Interviewer: The target is a ubiquitin-like protease family profile domain-containing protein from Bradyrhizobium: MADFLFLPVNDASATDLNRRGSHWSFLLVDRRVRGRLVAYHYDSVLGYNDRFAATIAERVGANLQDAPISQQRNEYDCGVFVVDGTRALVSRLAAGPQPDLNLRNLVVDRRAL

The starting antibody Fv is: VH: QVQLQQSDAELVKPGASVKISCKASGYDFTLYHMHWVKQKPEQGLEWIGYIHPRKGTTKYNEKFKGKATLTADKSSSTAYMQLNSLTSEDSAVYFCKMNPPGYWGQGTTLTVSS VL: DIVMTQSQKFMSTSLGNRVSVTCKASQNIQIVLAWFQQKPGQSPKTLIYSATRRFSGVPDRFTGSGSGTDFTLTINNVQSEDLAEYFCQQRASDPETFGGGTKLEIK

Designer: All structures and binding effects here are computed, not measured.

Interviewer: Numbering each chain sequentially, what do VH p.Pro101Arg, VL p.Gln30His and VL p.Tyr49Val do?

Designer: Predicted binding is stronger, and this becomes the working design. VH Arg101 forms a salt bridge with target Glu75, where proline had no steady partner. VL His30 keeps the packing but loses a hydrogen bond to target Leu64's backbone, and VL Val49 still meets target Leu46. The new charge pair may help, though its effect isn't isolated.

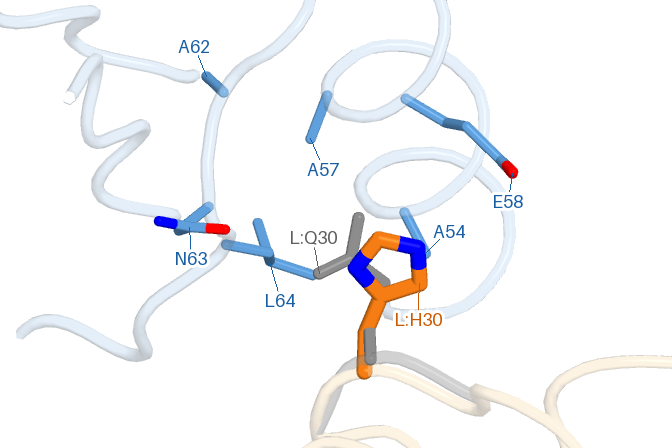
VL p.Gln30His near target Ala54 and Leu64, with the old side chain gray, the new orange and the target's residues blue. Each close-up shows one of several predicted models, with close polar atoms joined by dashes; a bond that most other predictions lack is treated as absent in the text.

Interviewer: What about VL p.Arg53Asn and p.Ser93Glu?

Designer: The variant ranks lower. VL Arg53 paired with target Asp66, hydrogen-bonded to Ala67's backbone and lay against Leu46 and Pro68. The shorter, neutral asparagine only hydrogen-bonds to Asp66. VL Glu93, like the serine, just grazes target Arg51.

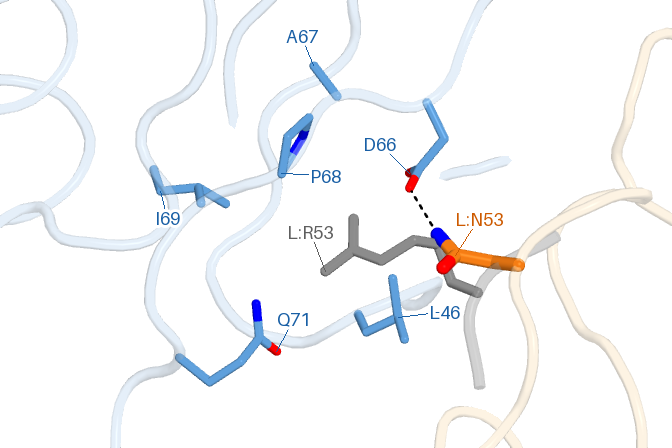
VL p.Arg53Asn near target Leu46, Asp66 and Pro68.

Interviewer: And VH p.Pro100Trp and p.Arg101Lys with VL p.Ser50Asp?

Designer: The calculation strongly disfavors them. No reliable pose emerges, so explanations are tentative. Tryptophan may crowd proline's spot by target Val45 and Tyr48, while VL Asp50 could repel the target's Asp50 and Asp66, both contacted by the serine.

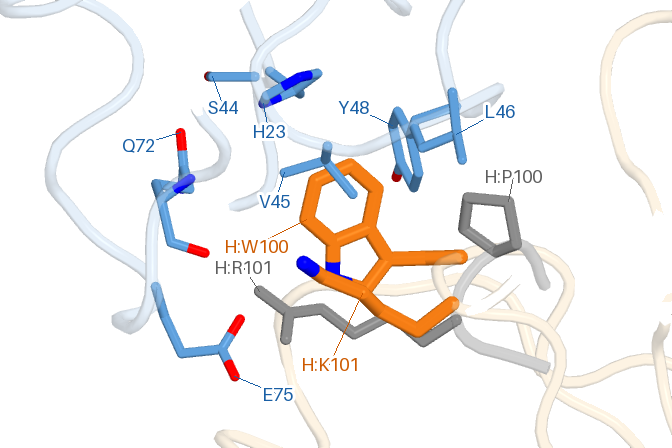
VH p.Pro100Trp and p.Arg101Lys, overlaid on the earlier pose, near target Tyr48 and Glu75.

Interviewer: How about VH p.Thr30Asn with VL p.Val49Asp, p.Ser50Tyr and p.Arg91Tyr?

Designer: Predicted binding is much weaker, and the binder's placement is uncertain. VL Asp49 would put charge against hydrophobic target Leu46, and VL Tyr50 may not fit where serine bonded to target Asp50. No single mutation can be blamed.

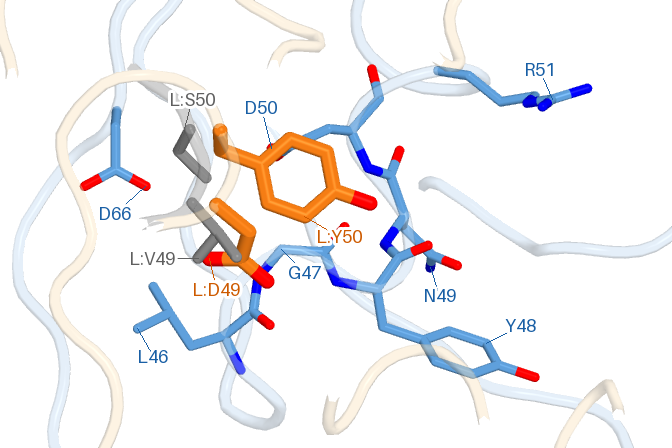
VL p.Ser50Tyr and p.Val49Asp, overlaid on the earlier pose, near target Leu46 and Asp50.

Interviewer: What of VH p.Leu31Gly and p.Tyr32Asn with VL p.Asp94Glu and p.Glu96Asp?

Designer: The modelled interaction gets weaker. Both VH positions lose their hold on target Glu75. VL Glu94 retains a salt bridge to target Arg51, but VL Asp96 doesn't, presumably because it is too short. Conserving charge needn't conserve a contact.

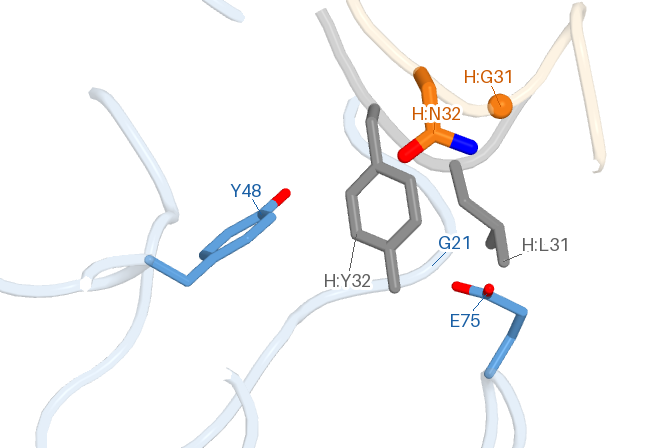
VH p.Tyr32Asn and p.Leu31Gly near target Tyr48 and Glu75.

Interviewer: And VH p.Tyr32Thr with VL p.Ala92Arg?

Designer: This ranks higher and becomes the working design. Where alanine hardly reached the target's helix, VL Arg92 forms a salt bridge with its Glu58, rests on Ala54, and hydrogen-bonds to Thr55 and Arg51's backbone. VL His30 also bonds to Glu58. These gains plausibly outweigh losing VH Tyr32's contacts with target Tyr48 and Glu75.

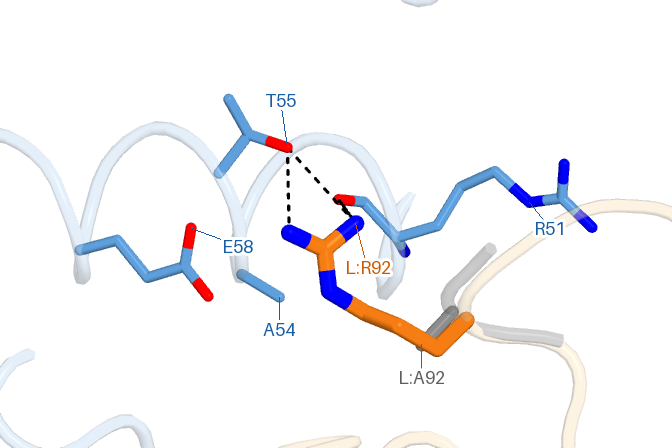
VL p.Ala92Arg near target Arg51, Ala54, Thr55 and Glu58.

Interviewer: What happens with VH p.Thr57Ser and p.Pro100Arg plus VL p.Ile31Tyr and p.Arg91Lys?

Designer: The variant ranks far lower. The binder shifts, VH Arg100 and VL Lys91 find no steady partners, and VL Tyr31 loses isoleucine's packing along target Leu64 to Asp66. The bulkier replacements may force that movement.

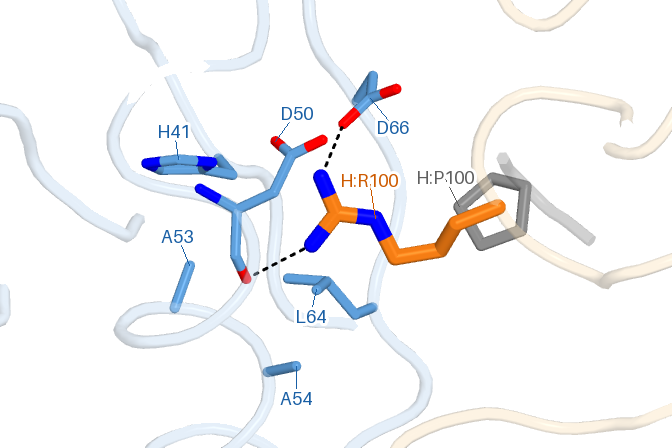
VH p.Pro100Arg near target Asp50 and Asp66, with the old binder overlaid on the new pose.

Interviewer: And VL p.Arg92Ser, p.Ser93Arg and p.Asp94Phe?

Designer: The modelled interaction gets much weaker. Serine gives up VL Arg92's helix contacts, and the arginine next door only brushes target Glu58. VL Phe94 lies against target Arg51 but cannot form aspartate's salt bridge. Exactly where the charges sit seems to matter.

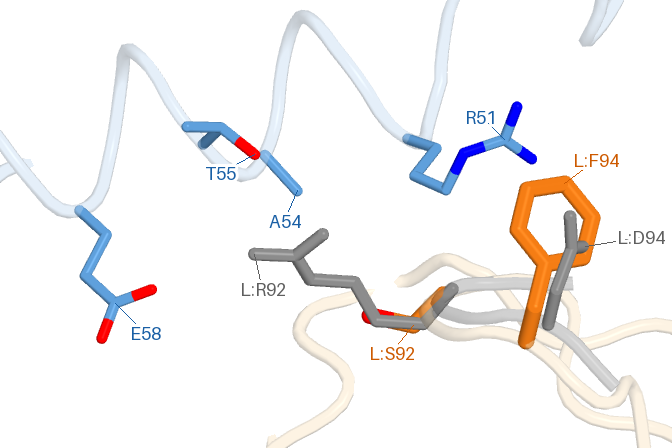
VL p.Arg92Ser and p.Asp94Phe near target Arg51 and Glu58.

Interviewer: How does VH p.Asp28Asn fare with VL p.Arg53Asn, p.Arg92Tyr and p.Ser93Arg?

Designer: The combination is disfavored by the calculation. VH Asn28 removes a like charge near target Glu75, but VL Asn53 and Tyr92 forfeit salt bridges to target Asp66 and Glu58, which probably costs more.

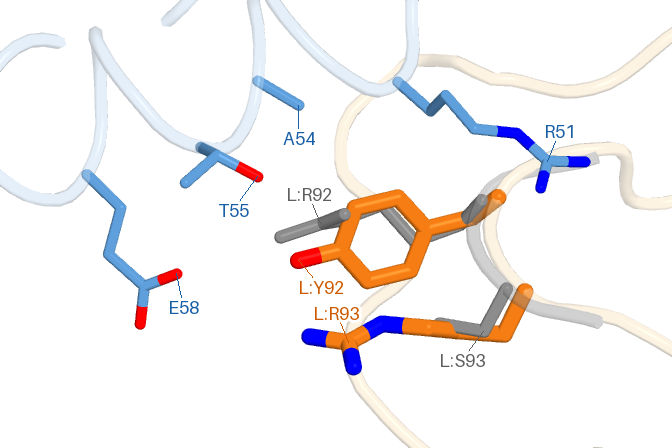
VL p.Arg92Tyr and p.Ser93Arg near target Arg51, Ala54 and Glu58.

Interviewer: What about VH p.Lys55Tyr with VL p.Ile31Trp and p.Arg92Asn?

Designer: Predicted binding is far weaker. Without a dependable pose, the new contacts are unknown. Tryptophan may be too large beside target Leu64, and asparagine lacks arginine's reach and charge for target Glu58.

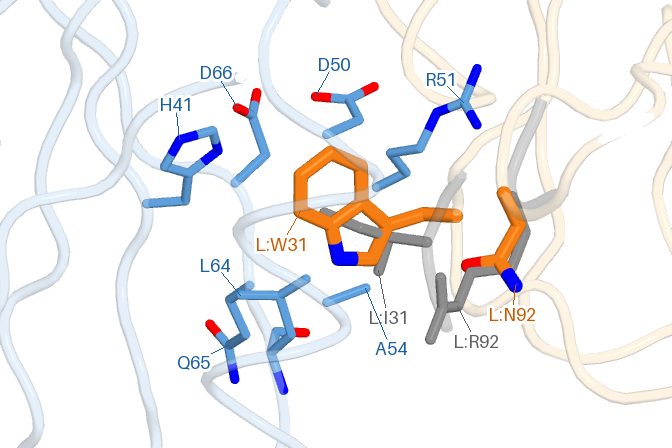
VL p.Ile31Trp and p.Arg92Asn with target Arg51, Ala54 and Leu64.

Interviewer: And VH p.Thr30His, p.Leu31Gln and p.Pro100Met with VL p.Arg92Trp?

Designer: That ranks lower. VH His30 loses threonine's hydrogen bond to target Glu75, though VH Gln31 and Met100 still make contact. VL Trp92 covers target Arg51 and Ala54 without arginine's polar bonds, suggesting that packing alone is a poor substitute.

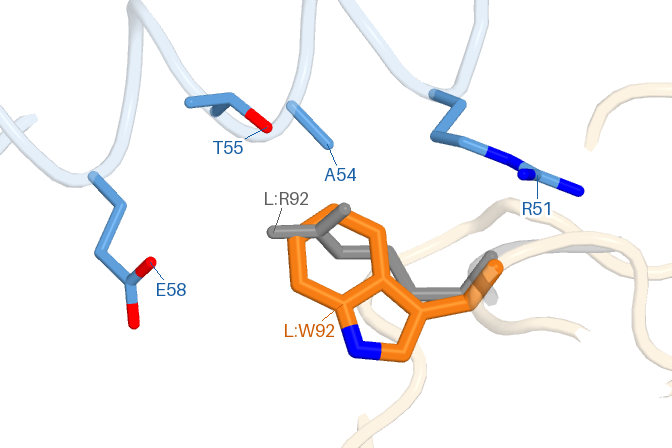
VL p.Arg92Trp near target Arg51, Ala54 and Glu58.

Interviewer: What of VH p.Thr30Asn, p.Lys55His and p.Pro100Gly with VL p.Arg91Tyr?

Designer: The calculation favors this variant, making it the working design. VL Tyr91 trades a hydrogen bond to target Gly47's backbone for one to target Asp50, and packs against both. VH Asn30 adds packing against target Glu75, VH His55 removes lysine's charge beside target Arg19, and VH Gly100 sheds most of proline's contacts. Credit can't be divided, but VH Asn30 and VL Tyr91 earlier appeared in a strongly disfavored variant, so context matters.

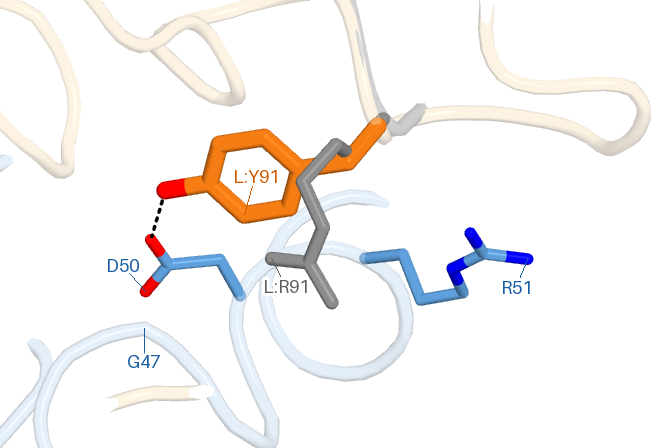
VL p.Arg91Tyr near target Gly47, Asp50 and Arg51.

Interviewer: How about VL p.Ile31Val, p.Tyr91Trp, p.Arg92Gln and p.Asp94Thr?

Designer: Predicted binding is weaker. In VL, the smaller Val31 reaches only target Leu64, Trp91 loses the hydrogen bond to target Asp50, and neutral Gln92 and Thr94 give up the salt bridges to target Glu58 and Arg51.

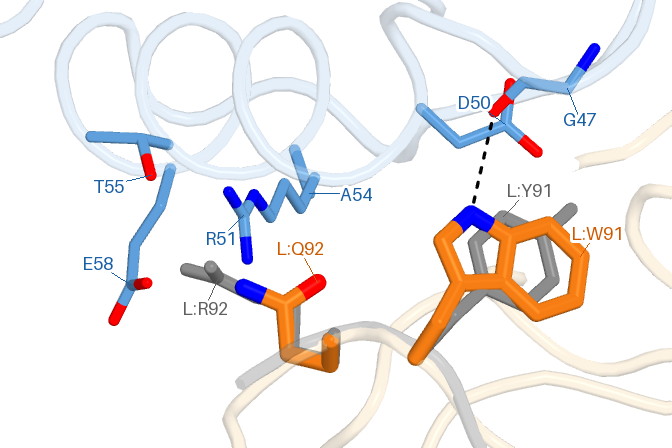
VL p.Tyr91Trp and p.Arg92Gln near target Asp50, Arg51 and Glu58.

Interviewer: And VH p.His52Lys with p.Gly100Pro?

Designer: The pair ranks lower. VH His52 packed against and hydrogen-bonded to target Tyr48, whereas lysine merely skims target Asp11 and Asp16. Proline regains contact with target Gly47 and Tyr48, so losing histidine may be the cost, though neither change is tested alone.

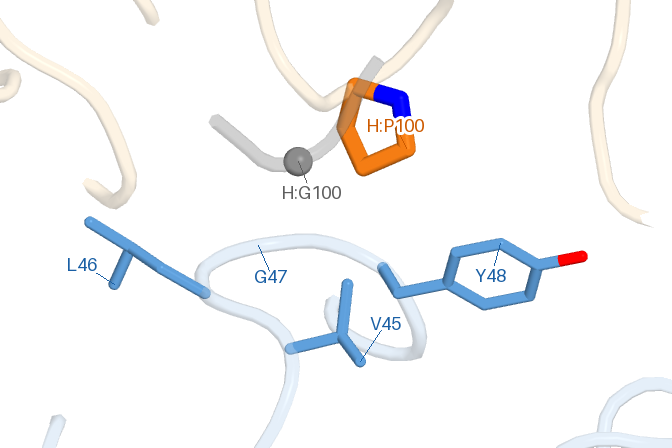
VH p.Gly100Pro near target Gly47 and Tyr48.

Interviewer: What if VH p.His52Lys and p.Gly100Pro come with VH p.Arg101Ala and VL p.Val49Tyr?

Designer: The modelled interaction is weaker than the working design's. VH Lys52 now pairs with target Asp11, and VL Tyr49 meets target Leu46 and Gly47. That apparently doesn't offset losing VH His52's hold on target Tyr48 and VH Arg101's hydrogen bond, which in the working design goes to target Gln72's backbone. VH Pro100 makes no lasting contact.

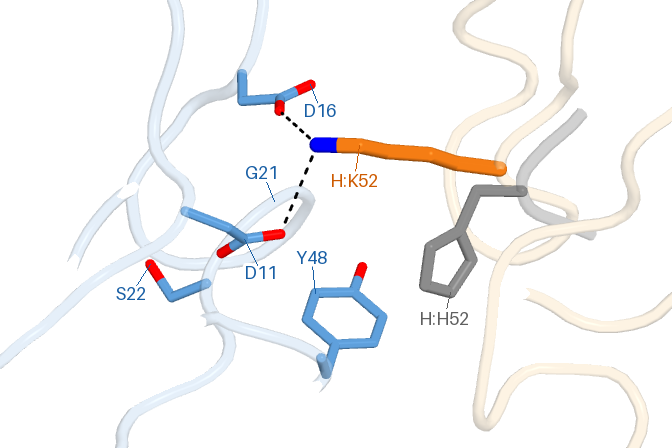
VH p.His52Lys near target Asp11, Asp16 and Tyr48.

Interviewer: Which design ranks highest overall?

Designer: The one carrying VH p.Thr30Asn, p.Tyr32Thr, p.Lys55His, p.Pro100Gly and p.Pro101Arg with VL p.Gln30His, p.Tyr49Val, p.Arg91Tyr and p.Ala92Arg. It ranks far above the start, with a confidently predicted interface: VH: QVQLQQSDAELVKPGASVKISCKASGYDFNLTHMHWVKQKPEQGLEWIGYIHPRHGTTKYNEKFKGKATLTADKSSSTAYMQLNSLTSEDSAVYFCKMNGRGYWGQGTTLTVSS VL: DIVMTQSQKFMSTSLGNRVSVTCKASQNIHIVLAWFQQKPGQSPKTLIVSATRRFSGVPDRFTGSGSGTDFTLTINNVQSEDLAEYFCQQYRSDPETFGGGTKLEIK

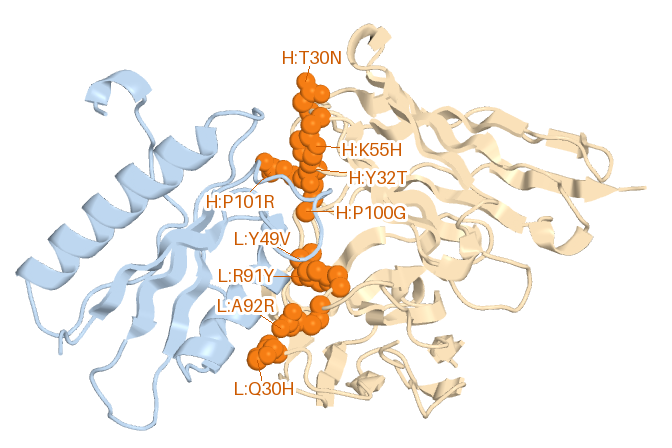
The final complex, with the target pale blue, the binder pale orange and side chains differing from the start as orange spheres.

Interviewer: What does this target want from a binder?

Designer: The predictions favor well-placed VL charges: Arg92 for target Glu58, Arg53 for target Asp66, and Asp94 and Glu96 for target Arg51. They also favor hydrogen-bonding rings, with VL Tyr91 at target Asp50 and VH His52 at target Tyr48. Compact hydrophobic VL Ile31 and Val49 cover target Leu64 and Leu46, while polar VH Asn30 and basic VH Arg54 engage target Glu75.

Because the mutations came in groups, individual preferences remain inferences. Still, the predictions argue against bulk at VH 100 or VL 31 and 50, acids at VL 49 or 50, and trading those salt bridges for neutral contacts.